# Design review: a minibinder for an archaeal CopG family protein

Target, an archaeal CopG family ribbon-helix-helix protein (possibly one domain of it): MVVVSVSIGEKLLEEIDRIRDDMGFSGRSDVIRTAARRFIDEKKNLDELSGDINAVIFLIHHKRVEDRVNNIKHDYEDIINTQVHSHLRDGNCLEIFILEGDAERITELADRFHGCGMKHIKLITV

Starting binder, 64 residues: RTVKAILYADGEPTAIYVIRPKSQEEVERQLSIAVGLAKPVLQELLGEGGKPLKFTLEVVEDVN

Predicted complex (target, then binder):
Amino acid sequence: MVVVSVSIGEKLLEEIDRIRDDMGFSGRSDVIRTAARRFIDEKKNLDELSGDINAVIFLIHHKRVEDRVNNIKHDYEDIINTQVHSHLRDGNCLEIFILEGDAERITELADRFHGCGMKHIKLITV
Amino acid sequence: RTVKAILYADGEPTAIYVIRPKSQEEVERQLSIAVGLAKPVLQELLGEGGKPLKFTLEVVEDVN
Repeated sequence: MVVVSVSIGEKLLEEIDRIRDDMGFSGRSDVIRTAARRFIDEKKNLDELSGDINAVIFLIHHKRVEDRVNNIKHDYEDIINTQVHSHLRDGNCLEIFILEGDAERITELADRFHGCGMKHIKLITV
Repeated sequence: RTVKAILYADGEPTAIYVIRPKSQEEVERQLSIAVGLAKPVLQELLGEGGKPLKFTLEVVEDVN
């Protein structure tokens, strides 16, 4: 068994405690462990995809990183069927990318967006 | 070939759609899918107190 320390903001910790109580977890560690296992399993399932697939990426990012998002996008235009771009009131942008193509390139794109300072990112495969 | 469309919410331009259809038949299908995905998200993020937004779509002819 390995013990690790993580820093968690007060708002996120309050949400963890609420989930613990609502869902009957025995403690904070069980909530966190379950979330980590779910994230890891999801990534493994994505990495096992092969061939041509359809997918959707949802992004929310601050306007300040828009150029980074666009630079990444340019390397993957061959798999992007549709882009939806919206300026939100809070200085953030919503991006929806509807994708069709090689599964490895699609997951690579999502991984690059993860490293780019997204406030929210979700990849949905279909 | 590229087709652009602008989605308005309560008269304000709110989203830009860029699609690359393989055929004229695909234009309407791809726009319908994209609009269907975006509306619920925009309603949640922009709708004040759950008030329904009125959406209108304007197709802008591409130059290509």

The site was a target strand running from Asn81 to Leu88 and the largely hydrophobic surface beside it. The structures were modelled, so every effect on binding is a prediction rather than a measurement. Binder residues named here are all numbered below 50, and target residues above 50.

At the start, the binder's second strand paired with the target's, with backbone hydrogen bonds joining Ile16 to His85, Val18 to Gln83 and Arg20 to Asn81. The binder's first helix laid Leu37, Val41, Leu42 and Leu45 across the target's Phe58, Ile60, Leu88, Leu94 and Ile98. Salt bridges linked binder Arg20 and Glu48 to target Glu77 and Arg89, respectively. This design served as the first lead.

## Y17W

Tyr17, on the binder's pairing strand, rested against the target's Val84. What Y17W did was reduce predicted binding. The candidate had no reliable docked position and was set aside. The larger indole may have fitted poorly in this arrangement of the strands.

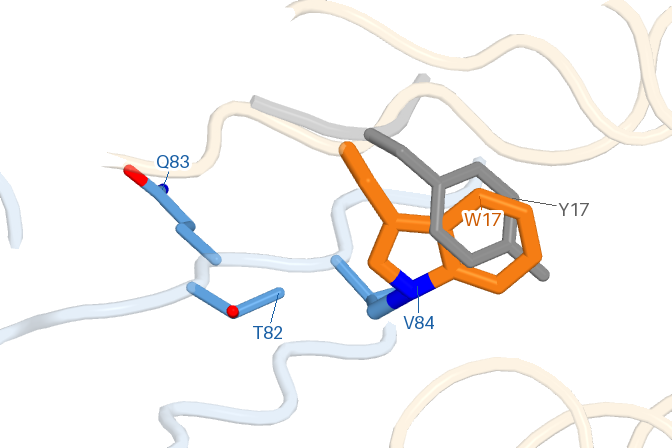
Y17W near the target's Thr82, Gln83 and Val84, with the old side chain in gray, the new one in orange and target residues in blue. Throughout, dashed lines are the polar contacts of just the one model drawn; some don't hold up in repeat predictions, and the text doesn't count them.

## V18A

The next strand residue, Val18, hydrogen-bonded through its backbone to the target's Gln83. With V18A in place, predicted binding was about the same as for the current lead, which was retained. Ala18 made the same bond, suggesting that the main chain did the work here.

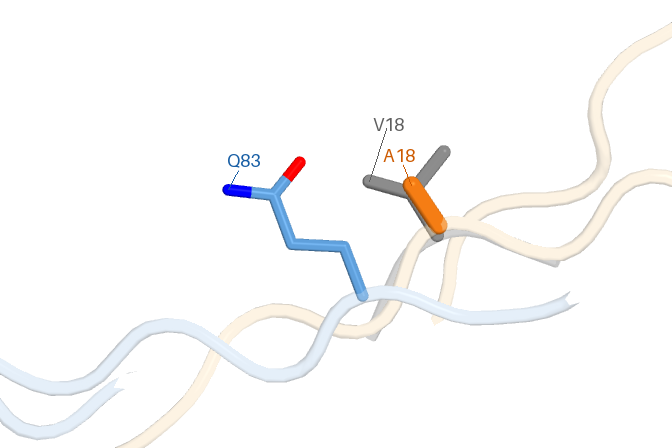
V18A beside the target's Gln83.

## I33R+A34G+L42T

In the binder's helix, Ile33 grazed the target's Ile98, Ala34 lay lightly against Thr82, Val84 and Ile98, and Leu42 pressed on Leu94. Together these swaps were predicted to disfavor binding and were dropped. No dependable complex emerged. Added charge, a helix-loosening glycine and lost hydrophobic bulk were all plausible causes.

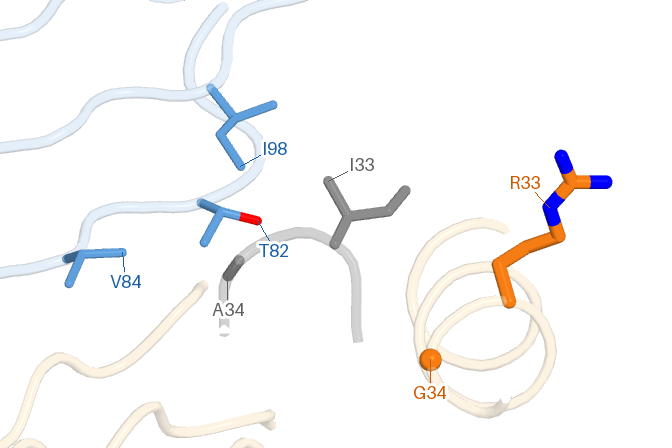
I33R and A34G, overlaid on the earlier design's pose, near the target's Thr82, Val84 and Ile98.

## T14W

Thr14, early in the binder's pairing strand, made a backbone hydrogen bond to the target's Ser86. What T14W did was boost predicted binding greatly, and this candidate became the current lead.

Trp14 lay against Ser86 and Leu88, and the strand pairing slid by one residue. Binder Ala15 now bonded to His85 and Tyr17 to Gln83, while Ile16 took over the contact with Val84. Because side chains alternate faces along a strand, such a shift changes which ones meet the target. The gain may have owed as much to this new register as to the indole itself.

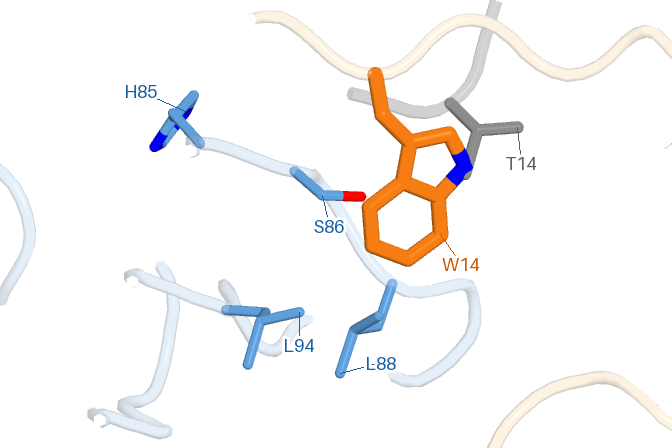
T14W with the target's His85, Ser86, Leu88 and Leu94.

## A38H

Ala38, in the binder's helix, only brushed the target's Val84 and Ile96. With A38H in place, predicted binding was much weaker than for the current lead. The model could not place the candidate with confidence, and it was discarded. A polar ring probably could not fit where a methyl group had faced these hydrophobic residues.

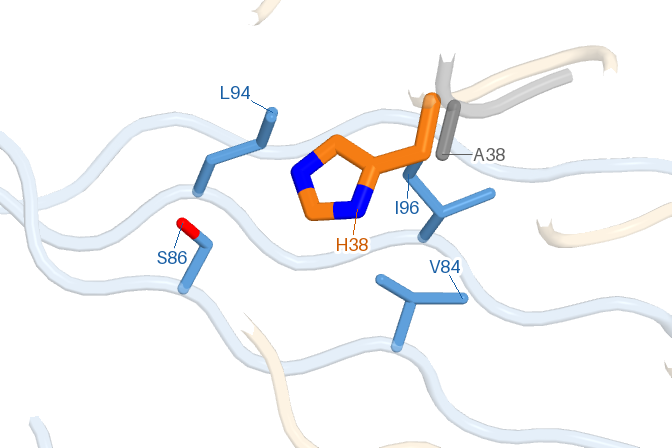
A38H near the target's Val84, Ser86, Leu94 and Ile96.

## R29K+A34M+L37M

Along the helix, Arg29 had no consistent target partner, Ala34 skimmed Thr82, Val84 and Ile98, and Leu37 sat against Val56 and Ile98. The three swaps strongly disfavored binding in the prediction and were not kept. The docking became uncertain. Methionine might have crowded position 34, although no single swap could be blamed.

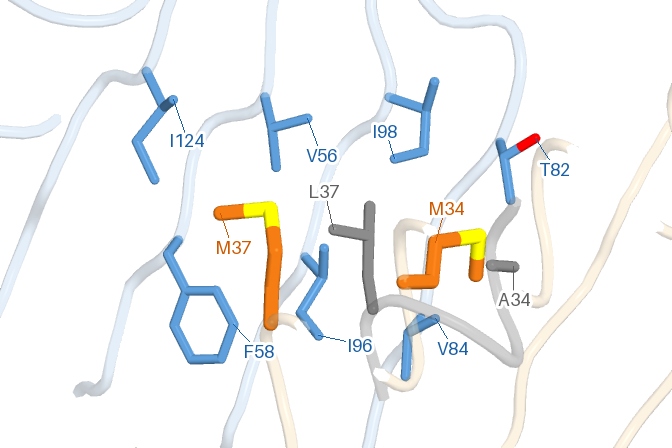
L37M and A34M near the target's Val56, Phe58, Thr82, Val84 and Ile98.

## A15V+V18L+I19Q

On the strand, Ala15 paired with the target's His85, Val18 lightly met Asn81 and Thr82, and Ile19 leaned on Ile80 while bonding through its backbone to Asn81. What this combination did was cut predicted binding sharply, so the current lead stood. No trustworthy binding mode remained. Losing hydrophobic contact with Ile80 was one possible cause among three simultaneous changes.

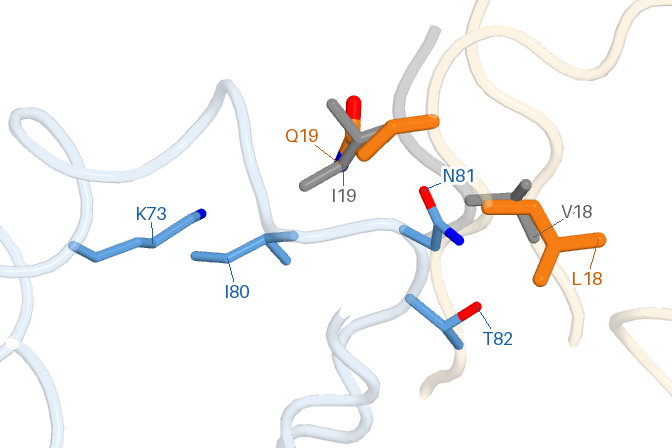
I19Q and V18L near the target's Lys73, Ile80, Asn81 and Thr82.

## A34S

This candidate changed only Ala34, the helix residue in light contact with the target's Thr82, Val84 and Ile98. With A34S in place, predicted binding was far weaker than for the current lead, and the swap was dropped. The complex was no longer well defined. Serine supports a helix less well than alanine, but the sparse contacts did not explain so large a loss.

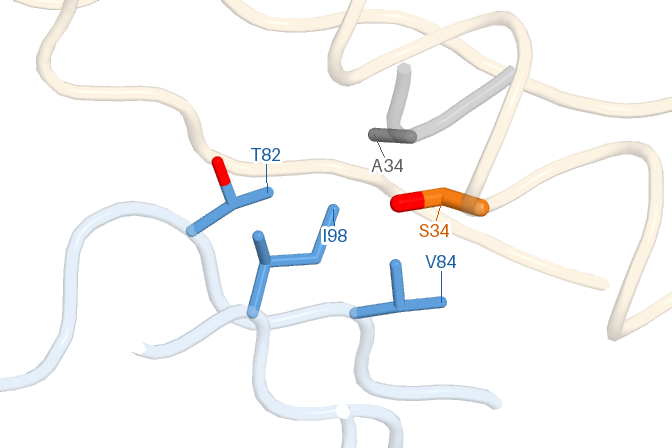
A34S near the target's Thr82, Val84 and Ile98.

## I19Y

Ile19, at the end of the pairing strand, touched the target's Ile80 and made a backbone bond to Asn81. I19Y favored binding in the prediction and joined T14W in the current lead.

Tyr19 kept both interactions, extended its packing to Asn81 and Gln83, and hydrogen-bonded to Lys73 and Gln83. Binder Arg20 also gained a bond to the backbone of Ile80. Tyrosine probably suited this mixed patch because it offered a broad ring for packing and a hydroxyl for polar neighbors.

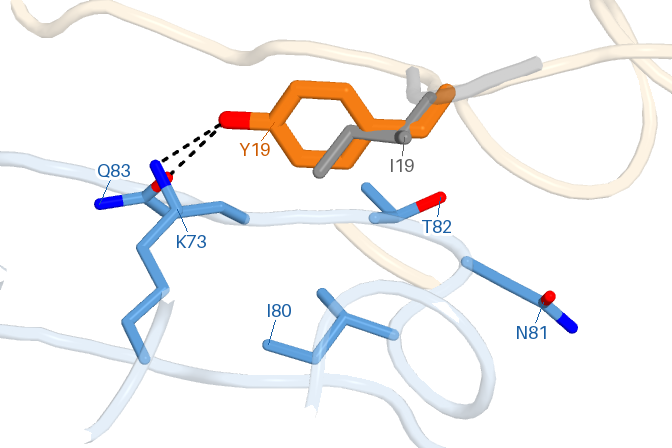
I19Y among the target's Lys73, Ile80, Asn81, Thr82 and Gln83.

## W14F+I33Q+L42A

Trp14 on the strand covered the target's Ser86, His87 and Leu88. In the helix, Ile33 rested on Ile98 and Leu42 just reached Leu94. What these swaps did was lower predicted binding steeply, and none was carried forward. The binder found no convincing placement. Each swap reduced nonpolar surface, so the losses may have added up.

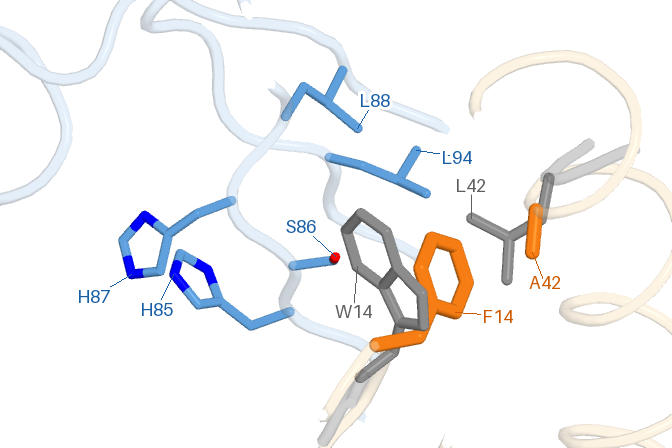
W14F and L42A near the target's Ser86, His87, Leu88 and Leu94.

## E12F+W14V+Y19F

On the strand, Glu12 had no lasting target contact, Trp14 lay along Ser86 to Leu88, and Tyr19 held Lys73, Ile80, Asn81 and Gln83. With all three swaps in place, predicted binding fell far below that of the current lead, which stayed. No reliable complex was obtained. Phenylalanine lacks tyrosine's hydrogen-bonding hydroxyl, a plausible cost that could not be separated from the other changes.

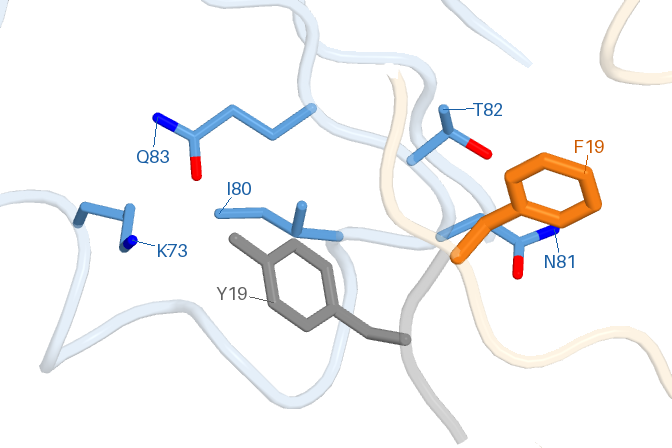
Y19F near the target's Lys73, Ile80, Asn81 and Gln83.

## Q30F

Gln30, in the binder's helix, hydrogen-bonded to the target's Thr82. Q30F was predicted to disfavor binding strongly and was discarded. The binder's position became unresolved. A phenyl ring cannot replace that side-chain bond, and its bulk may also have crowded the target strand.

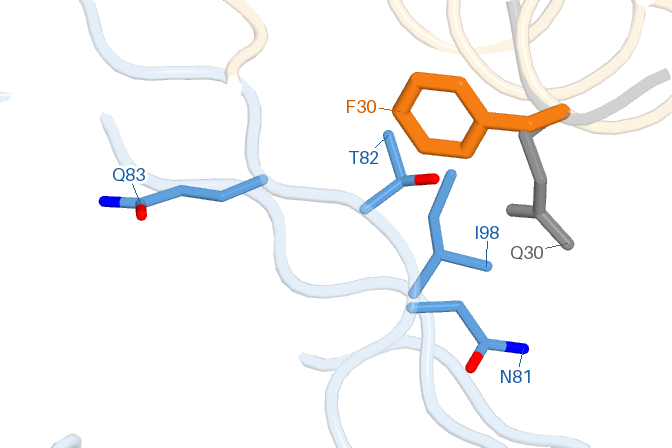
Q30F, overlaid on the earlier design's pose, near the target's Asn81, Thr82, Gln83 and Ile98.

## Q30E+V41R+L45H

In the helix, Gln30 bonded to the target's Thr82, Val41 nestled against Phe58 and Leu94, and Leu45 met Leu88. What this set did was reduce predicted binding severely, leaving the current lead unchanged. It gave no credible docking. Arginine and histidine were probably poor partners for that hydrophobic patch, though Glu30 may have contributed.

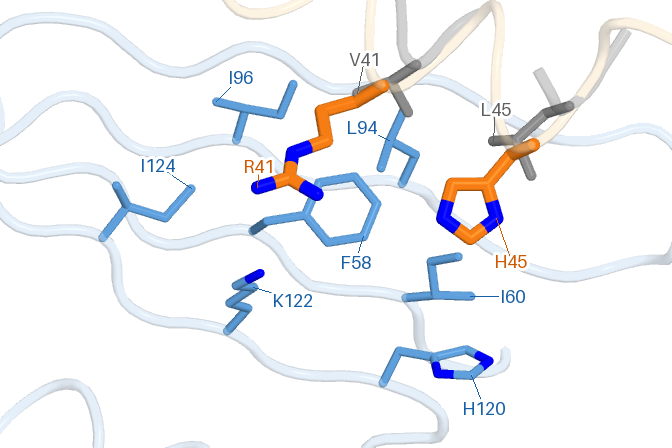
V41R and L45H near the target's Phe58, Ile60, Leu94 and Ile96.

## E12L+W14T+A15D

On the strand, Glu12 lacked a regular partner, Trp14 contacted the target's Ser86, His87 and Leu88, and Ala15 paired with His85. With these swaps in place, predicted binding was stronger than for the current lead, and the candidate replaced it.

Leu12 brushed His87, the restored Thr14 both touched and hydrogen-bonded to Ser86, and Asp15 kept the backbone bond to His85. The shifted register therefore survived without tryptophan. A small hydroxyl-bearing residue plausibly suited Ser86 in this setting, but the gain belonged to the trio.

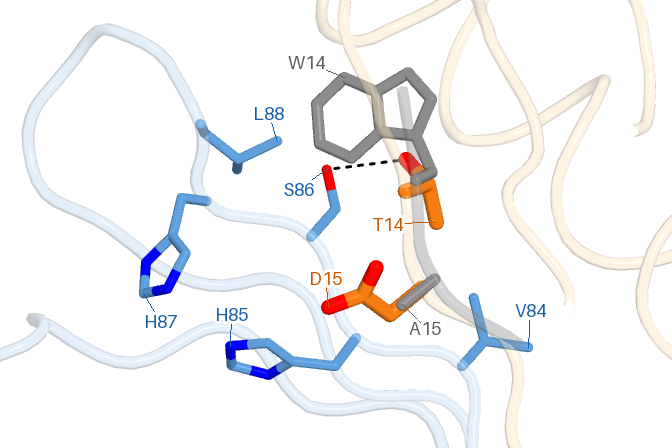
W14T and A15D along the target's strand from Val84 to Leu88.

## R20Y+Q30S+A34D

Arg20, in the loop after the strand, bonded to the backbone of the target's Glu77 and Ile80. In the helix, Gln30 bonded to Thr82, and Ala34 grazed Thr82, Val84 and Ile98. The swaps disfavored predicted binding and were not adopted.

Tyr20 found no stable partner, Ser30 scarcely reached Thr82, and binder Ile33 lost Ile98. Asp34 bonded to Thr82 and lay against it and Val84, while binder residues 17 to 19 added packing on Thr82 and Gln83. These gains apparently did not offset the losses.

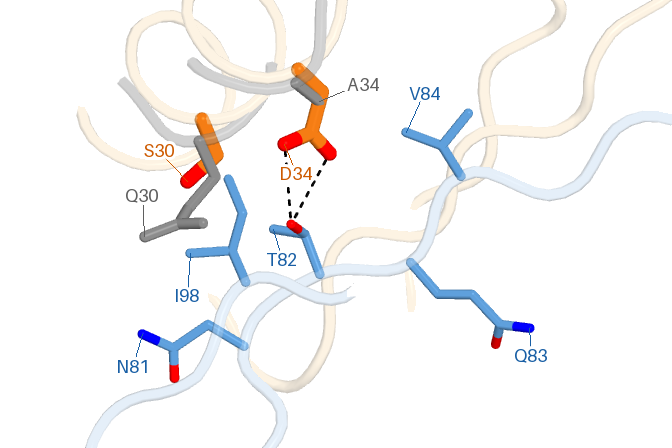
A34D and Q30S near the target's Thr82, Val84 and Ile98.

## I16L+L37I+L46I

Ile16 on the strand rested on the target's Val84. In the helix, Leu37 contacted Val56, Ile96 and Ile98, and Leu46 skimmed Leu88. What these swaps did was leave predicted binding essentially as it was, so the current lead stayed.

Leu16 and Ile46 kept their predecessors' contacts, while Ile37 traded Val56 for Phe58. Binder Leu45 moved from Leu88 to Leu94, and Tyr17 gained packing on Gln83. The surface seemed to accept similarly sized hydrophobic shapes.

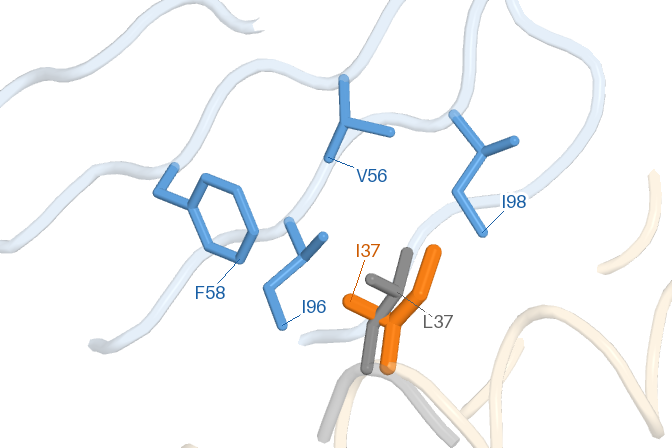
L37I near the target's Val56, Phe58, Ile96 and Ile98.

## L37R

Leu37, in the helix, lay on the target's Val56, Ile96 and Ile98. With L37R in place, predicted binding roughly matched that of the current lead, and the swap was not taken up. Arg37 contacted Val56, Phe58 and Ile96. Its long aliphatic stem probably stood in for leucine, with the charged tip able to reach solvent.

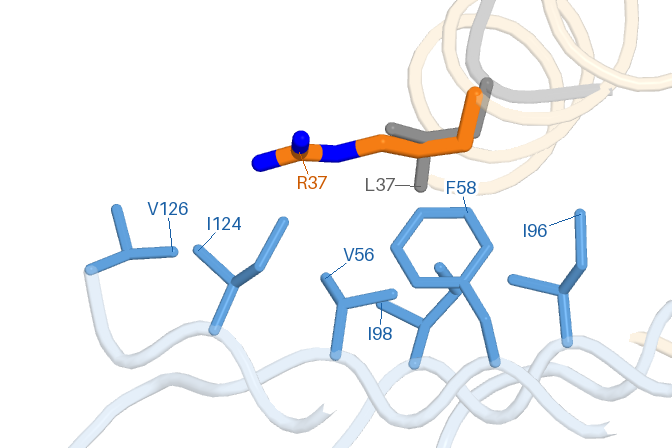
L37R near the target's Val56, Phe58, Ile96 and Ile98.

## D15S+Q30D+L37E

Asp15 on the strand paired with the target's His85. In the helix, Gln30 bonded to Thr82 and Leu37 covered Val56, Ile96 and Ile98. This combination heavily disfavored predicted binding and was dropped.

Ser15 lost the backbone bond and only grazed Val84 and His85. Asp30 kept the Thr82 bond and touched Ile98, but Glu37 left its hydrophobic partners for Ile124. Binder Val41 lost Leu94 and Leu45 lost Leu88, although Lys22 gained Asn81. Both strand and helix appeared to have loosened, perhaps partly because glutamate has a shorter nonpolar stem than arginine.

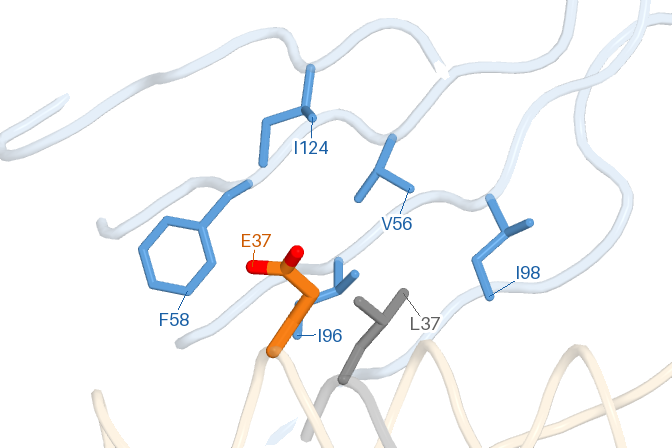
L37E near the target's Val56, Phe58, Ile96, Ile98 and Ile124.

## The resulting design

The best design overall: RTVKAILYADGLPTDIYVYRPKSQEEVERQLSIAVGLAKPVLQELLGEGGKPLKFTLEVVEDVN

It differed from the start by E12L+A15D+I19Y, position 14 having returned to threonine. Its modelled interface was confident, and its predicted binding was far stronger than the starting design's.

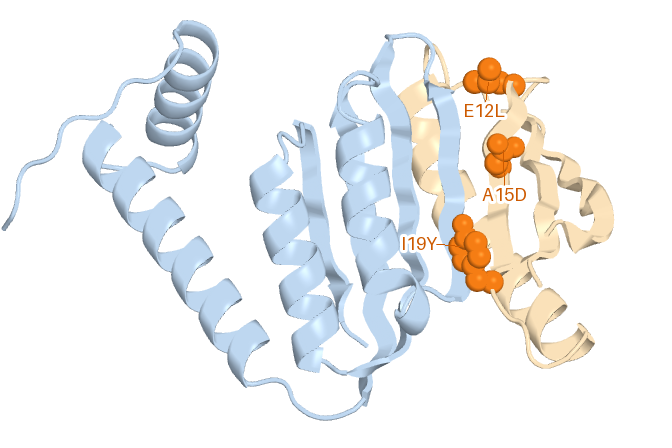
The final complex, with the target in pale blue, the binder in pale orange and side chains that differ from the start as orange spheres.

## What this target wants

The predictions favored a strand whose positions 15, 17 and 19 paired with the target's His85, Gln83 and Asn81. Tyrosine at 19 gave a gain on its own, joining packing with hydrogen bonds to Lys73 and Gln83. The best strand also had an aliphatic residue at 16 against Val84, and Thr14 at Ser86 alongside Leu12 and Asp15. Arg20 and Gln30 supplied further hydrogen bonds.

On the helix, the models favored hydrophobic residues at 33, 41, 42 and 45, facing the target's Ile98, Phe58, Leu94, Ile60 and Leu88, though these were only varied in groups. Position 37 accepted leucine, isoleucine or arginine, all with substantial aliphatic surface.

The clearest predicted liabilities were the single swaps Q30F, A34S and A38H, which argued for keeping glutamine at 30 and alanine at 34 and 38. Y17W was unfavorable in the starting register. Combinations that put polar groups at 41 and 45, or glutamate at 37, were also predicted to bind much more weakly.